# Editing a minibinder against a plant fructose-bisphosphatase

The target was fructose-bisphosphatase from Pentapetalae, possibly a single domain of it: MYGEFVLTQENMQTPKAGKIYAFNEGNYQLWDDNLKKYIDDLKDPGPSGKPYSARYIGSLVGDFHRTLLYGGIYGYPRDKKSKNGKLRLLYECAPMSFIVEQAGGKGSDERQRVLDITPTEIHQRVPLYIGSVEEVEKLEKYLA

The starting design was a 64-residue minibinder: QSSAFRKLRRWFKRAAKFAPDDEAYEAMVRHWRRFFRLFPEIFGDEDDEAEELEELLERLLRRR

Here is the predicted structure of the unmutated complex.
Amino acid sequence: MYGEFVLTQENMQTPKAGKIYAFNEGNYQLWDDNLKKYIDDLKDPGPSGKPYSARYIGSLVGDFHRTLLYGGIYGYPRDKKSKNGKLRLLYECAPMSFIVEQAGGKGSDERQRVLDITPTEIHQRVPLYIGSVEEVEKLEKYLA
Amino acid sequence: QSSAFRKLRRWFKRAAKFAPDDEAYEAMVRHWRRFFRLFPEIFGDEDDEAEELEELLERLLRRR
């Protein structure tokens, strides 16, 4: 069973782009202005653009799985109450970033590739943005 | 032996230096193992890659 041709076709690849975003918008007022602007523009991209679909399950594994399969972007940002975000670099962000990279996607802490971060402590927290390469890079330009 | 697998090994060697004790280190390895078991299809189509990953994780657990 596991050596069949079907298994070679199961090497999942995340689409390079996708118009889906997954952020906990209940925290919108805690976000910096450039993150607010990014999300606002996804919802209202102007007369010739197509708005993104919001999809947020609220389960880390669930939102990640959908993002891997269908593309788009999942974010767990830093904000005014959690200056470095709530996900841990070594326990959540790094393994999720490694997985999305195997699928052809990208994992970022807004400024750099998560897997290029030099750890400084075991429970270090970083913001996390994962998904389609083009969608993560678009966000990085807003937050630069 | 994929380049991704070598990148994983390098990342883990750096990360292990910041675990303050064996319990914290083992918890980190278990979190990675859990993620890998949730998404086995992304590592390719052969049992050799899965076996190499398990061997790497076991080696990392012993080396702490």

The target's site centred on a hydrophobic helical surface formed by Leu90, Tyr91, Ala94, Pro95, Met96, Phe98 and Ile99. It was flanked by a helix bearing Val61, Phe64, His65 and Leu68, and by a stretch running from Arg113 to Ile122.

All structures and binding changes were computed, not measured in the lab. Each variant was built from and compared with the best design so far, called the template. Edits always refer to binder residues.

## 1. Ala4Ile, Arg14Tyr and Phe35Tyr

Together, these edits reduced predicted binding. In the template, binder Ala4 rested on target Phe98, Arg14 grazed target Leu115 and Ile117, and Phe35 lay against target Pro95, Met96 and Ile99. A hydroxyl may have suited that last, nonpolar patch poorly, but the variant could not be placed reliably.

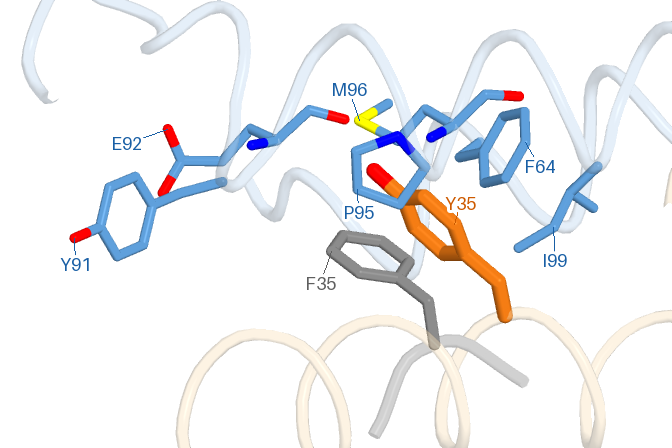
Phe35Tyr overlaid on the template's pose near target Pro95, Met96 and Ile99, with the old side chain gray, the new one orange and target residues blue. These views use one predicted model apiece and draw its polar contacts as dashes; only those that persist from model to model count as bonds in the text.

## 2. Phe39Tyr

Predicted binding was essentially unchanged. Phe39, in a binder loop, contacted target Phe64, His65, Leu68 and Ile99. Keeping the ring may have preserved this packing, though the tyrosine's position was uncertain.

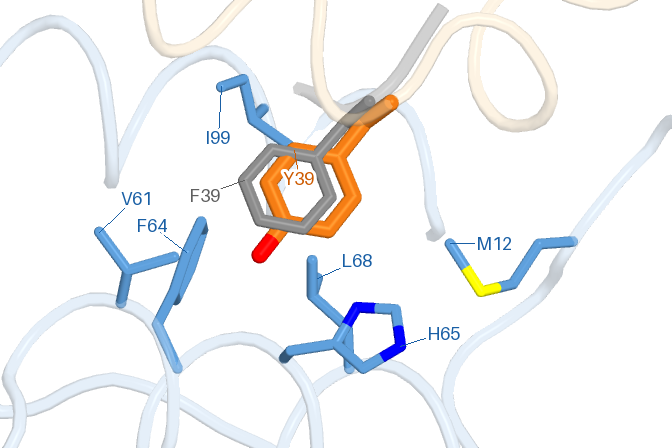
Phe39Tyr beside target Phe64, His65, Leu68 and Ile99.

## 3. Trp32Arg and Phe35Leu

This variant was a poorer predicted binder. Trp32, on the binder's second helix, had hydrogen-bonded to the backbone of target Leu90 and covered Ala94, Pro95 and Phe98. Introducing a charge there and removing the neighbouring ring could each have been costly; no dependable pose emerged.

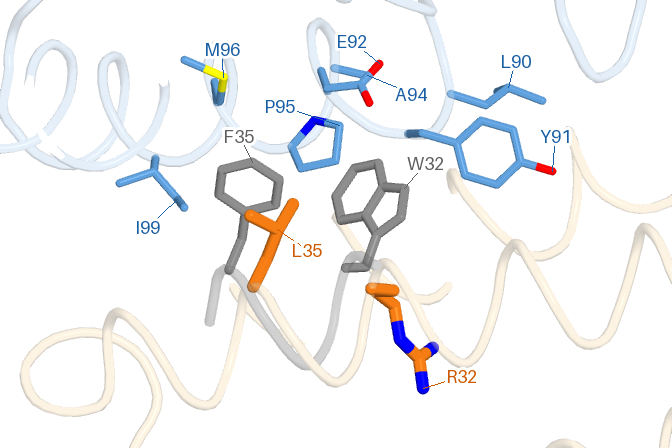
Trp32Arg and Phe35Leu near target Leu90, Ala94, Pro95 and Met96.

## 4. Phe36Glu and Glu41Pro

The predicted effect was negative. Binder Phe36 had sat against target Phe98 and Ile99, while loop residue Glu41 only brushed target Glu10, Asn11 and Met12. The new contacts were unclear, but carboxylates generally resist burial, and proline restricts a loop's shape.

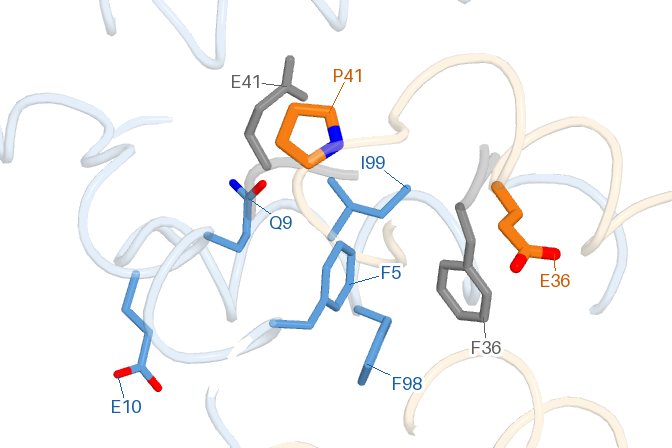
Phe36Glu and Glu41Pro with target Glu10, Phe98 and Ile99.

## 5. Ala19Glu

Predicted affinity stayed about the same. Ala19, in the loop after the binder's first helix, hardly reached target Ile122. A glutamate at this margin might have faced solvent, although its placement was unresolved.

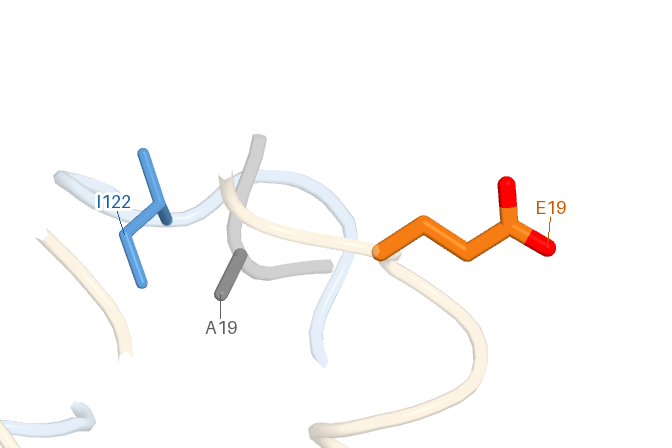
Ala19Glu overlaid on the template's pose beside target Ile122.

## 6. Met28Phe, His31Phe and Glu41Asn

These edits were predicted to weaken binding. Binder Met28 and His31 had both leaned on target Tyr91, with the methionine also reaching target Leu90. Rigid phenyl rings may have fitted badly there, but without a trustworthy pose the cause remained open.

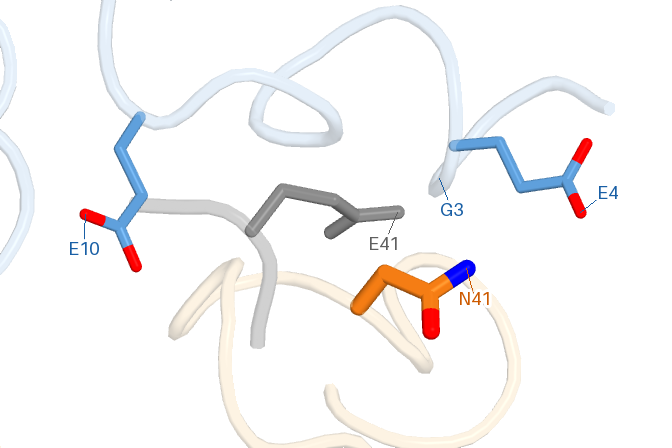
Glu41Asn with target Gly3, Glu4 and Glu10.

## 7. Ala24Leu and Glu41Arg

The predicted effect was roughly neutral. Binder Ala24 had hydrogen-bonded to target Tyr91 through its backbone, and Glu41 was peripheral. Perhaps neither original side chain contributed much, though the variant's contacts could not be established.

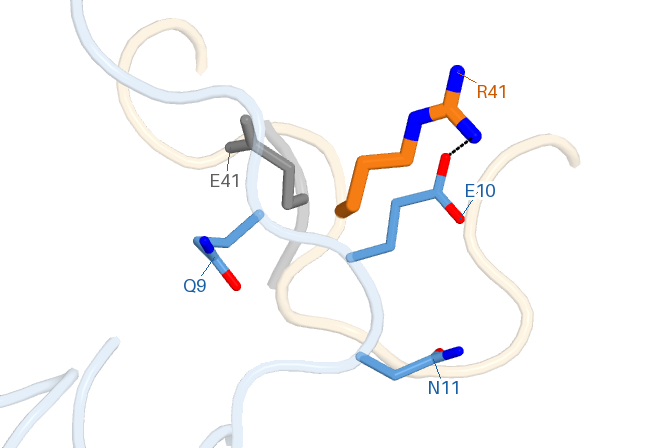
Glu41Arg near target Gln9, Glu10 and Asn11.

## 8. His31Leu, Glu41His and Ile42His

Predicted affinity decreased. Binder His31 had touched target Tyr91, and Ile42 had met target Ile99 and Gln102. Losing the ring at 31 or adding polarity at 42 might explain this, but the modelled arrangement was unreliable.

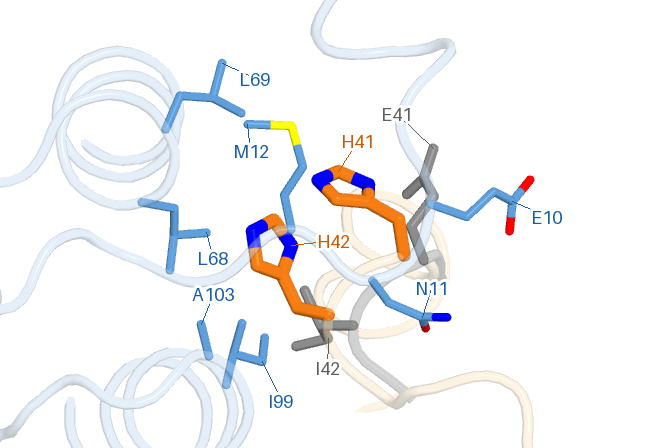
Glu41His and Ile42His near target Met12, Leu68, Ile99 and Ala103.

## 9. Ala4Leu and Phe36Ala

The pair gave a poorer predicted binder. Both original residues had contacted target Phe98. Trimming Phe36 to a methyl group plausibly uncovered hydrophobic surface, while leucine may have crowded position 4. No firm pose distinguished these possibilities.

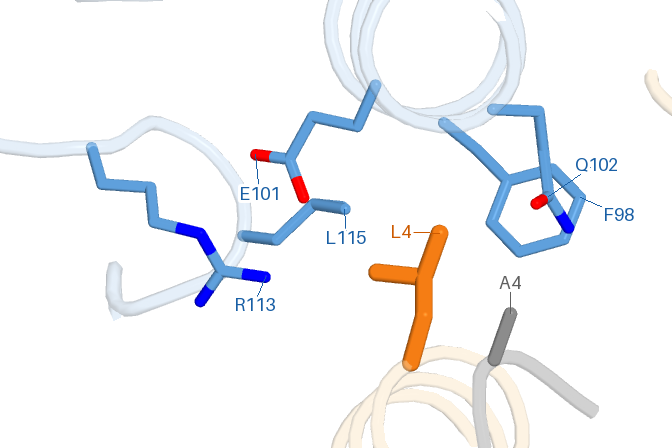
Ala4Leu beside target Phe98, Glu101 and Gln102.

## 10. Trp32Leu and Ile42Val

Predicted binding was reduced. Leucine's side chain could not replace the hydrogen bond from binder Trp32 to target Leu90, and valine shortened the side chain facing target Ile99. The new geometry was uncertain, and neither edit was tested alone.

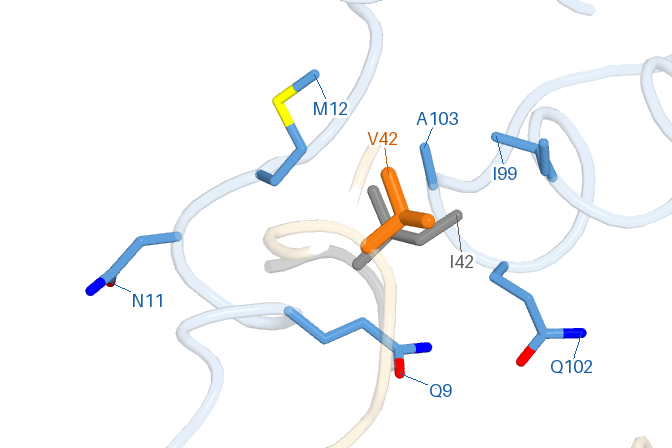
Ile42Val near target Ile99, Gln102 and Ala103.

## 11. Ala27Ile and Phe36Gln

This combination had a negative predicted effect. Binder Ala27 had only skimmed target Tyr91, whereas Phe36 had pressed against target Phe98 and Ile99. Although no reliable pose was found, the result again suggested that this patch preferred a hydrophobic partner.

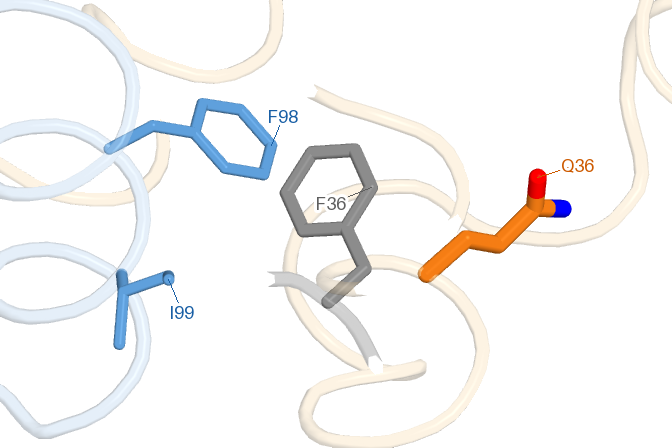
Phe36Gln overlaid on the template's pose beside target Phe98 and Ile99.

## 12. Ala4Ser

This single edit was predicted to weaken binding. It added a hydroxyl to the methyl group that had touched target Phe98. An unpartnered polar group there might be costly, but the serine's contacts were undetermined.

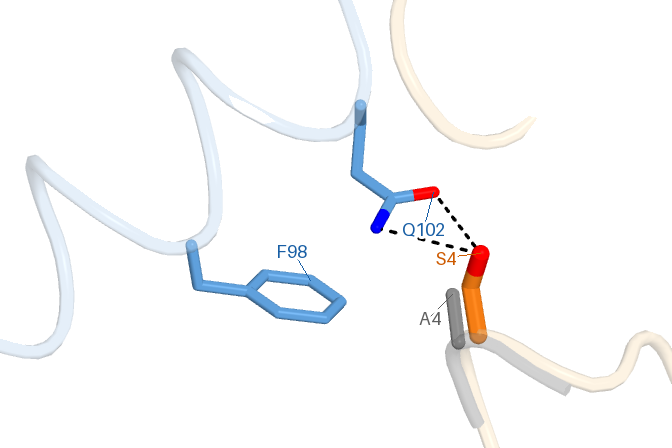
Ala4Ser with target Phe98 and Gln102.

## 13. Glu41Asp

Predicted binding was about the same, so the starting design remained the template. The edit shortened a side chain with little target contact and kept its charge, which may explain the tolerance. The pose was again uncertain.

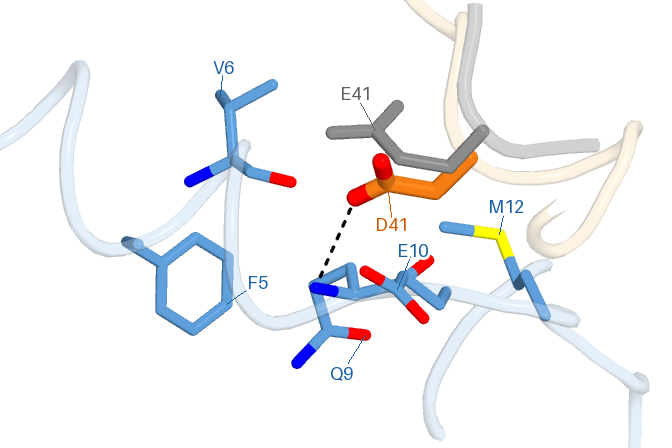
Glu41Asp near target Gln9, Glu10 and Met12.

## 14. Phe18Ile

Predicted affinity increased greatly, and this variant became the template. On the binder's first helix, Phe18 had lain along target Pro119, Thr120 and Glu121. Isoleucine kept those contacts and added target Leu90, while binder Ala24 reached target Ile122. The smaller, branched side chain may have let the binder seat better, though these modest contact changes did not fully explain so large a gain.

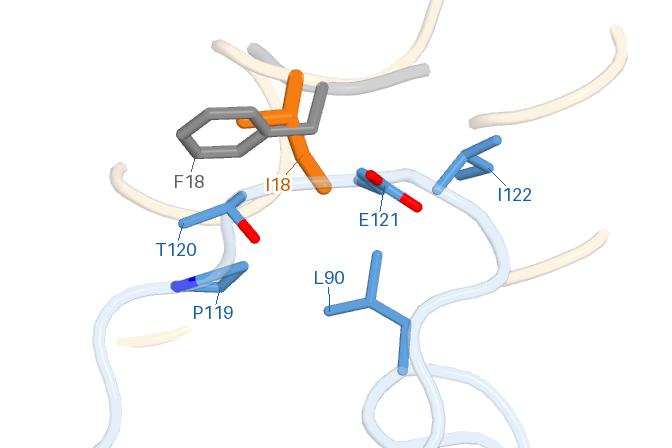
Phe18Ile among target Leu90, Pro119, Thr120, Glu121 and Ile122.

## 15. Phe35Leu and Glu41Phe

The variant was a poorer predicted binder. Binder Leu35 retained target Pro95 but lost Met96 and Ile99. In the new template, binder Glu41 had hydrogen-bonded to target His65 and, backbone to backbone, to Met12; phenylalanine merely rested on Met12. Binder Arg14 also lost its hydrogen bond to target Leu115, so weaker packing and lost polar contacts probably both mattered.

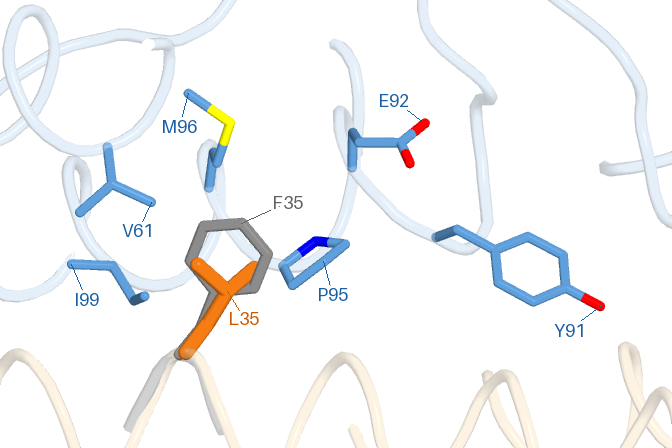
Phe35Leu facing target Pro95, Met96 and Ile99.

## 16. Ala4Ser, Trp32Tyr and Glu41Tyr

Predicted binding improved, and all three edits were carried forward. Binder Tyr41 lay against target Met12, His65 and Leu69 and hydrogen-bonded to His65, a bond phenylalanine had lacked. Binder Tyr32 preserved the hydrogen bond to the backbone of target Leu90 and packed against Leu90 and Pro95, giving up Ala94 and Phe98.

Binder Ser4 hydrogen-bonded to target Gln102. Because Ala4Ser alone had been unfavourable in the starting design, it may have depended on its new context or been outweighed by its companions.

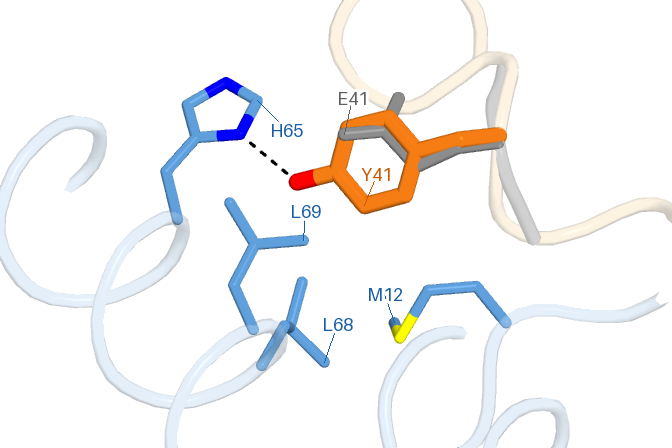
Glu41Tyr with target Met12, His65, Leu68 and Leu69.

## 17. Phe35Leu and Phe36Trp

Predicted affinity decreased. Binder Trp36 kept its predecessor's packing and added a hydrogen bond to the backbone of target Pro95, but Leu35 lost target Phe64 and Ile99. Elsewhere, binder Lys7 lost its salt bridge to target Glu101, and binder Phe43 parted from target Ile99 and Gln102. These losses apparently outweighed the gains.

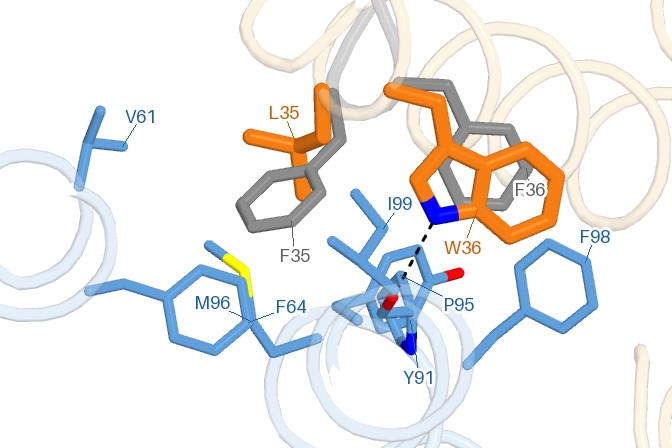
Phe35Leu and Phe36Trp against target Phe64, Pro95, Phe98 and Ile99.

## 18. Lys7Arg and Ile42Val

These edits were predicted to strengthen binding, and both entered the template. Binder Arg7 kept the salt bridge to target Glu101, added one to Asp116 and touched Leu115, despite remaining near the target's positively charged Arg113. Its broad guanidinium group may have been better suited to spanning the acids. Binder Val42 exchanged target Leu68 for Ala103, and binder Phe5 and Leu53 gained contact with target Phe98. Either edit could have been responsible.

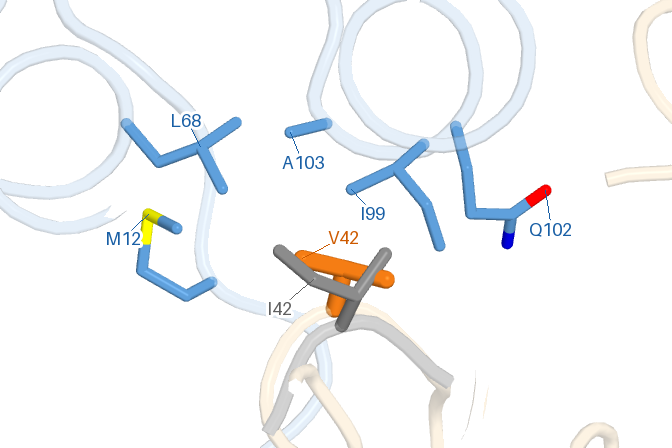
Ile42Val among target Leu68, Ile99, Gln102 and Ala103.

## 19. Tyr41Val and Asp45Gly

The predicted effect was negative. Binder Val41 kept the backbone hydrogen bond with target Met12 but lost Leu7, His65, Leu68 and Leu69. Binder Asp45 had made no consistent target contact, so removing the tyrosine seemed the likelier cause, although glycine could also have loosened the loop.

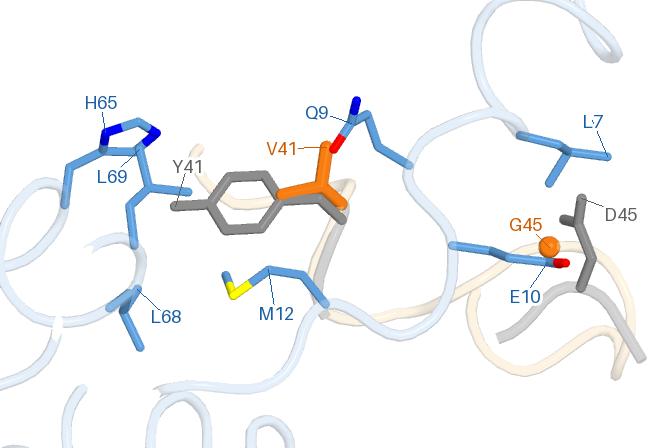
Tyr41Val and Asp45Gly near target Glu10, Met12, His65 and Leu69.

## The final design and what the target favours

The best design was variant 18, a far better predicted binder than the start, with a confidently modelled interface. It carried Ala4Ser, Lys7Arg, Phe18Ile, Trp32Tyr, Glu41Tyr and Ile42Val.

Its sequence was: QSSSFRRLRRWFKRAAKIAPDDEAYEAMVRHYRRFFRLFPYVFGDEDDEAEELEELLERLLRRR

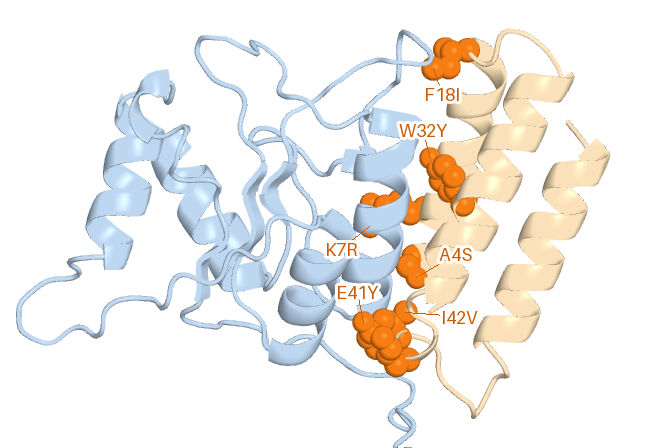
The final complex, with the target pale blue, the binder pale orange and side chains that differ from the start as orange spheres.

The predictions favoured an aromatic binder face, with Trp11, Tyr32, Phe35, Phe36 and Phe39 covering the target's hydrophobic helices. The clearest single preference was for compact, branched isoleucine over phenylalanine at binder position 18, beside the target's Pro119 loop.

Combined edits suggested further preferences: rings able to hydrogen-bond at binder positions 32 and 41, facing target Leu90 and His65 respectively; arginine at 7, between target Glu101 and Asp116; and a small aliphatic residue at 42, against target Ile99.

The predictions disfavoured every variant that replaced binder Phe35 or Phe36, removed the ring at 32 or shortened Tyr41, although each carried other edits too. On that evidence, they favour keeping those rings and avoiding charged or undersized side chains over target Pro95, Phe98 and Ile99.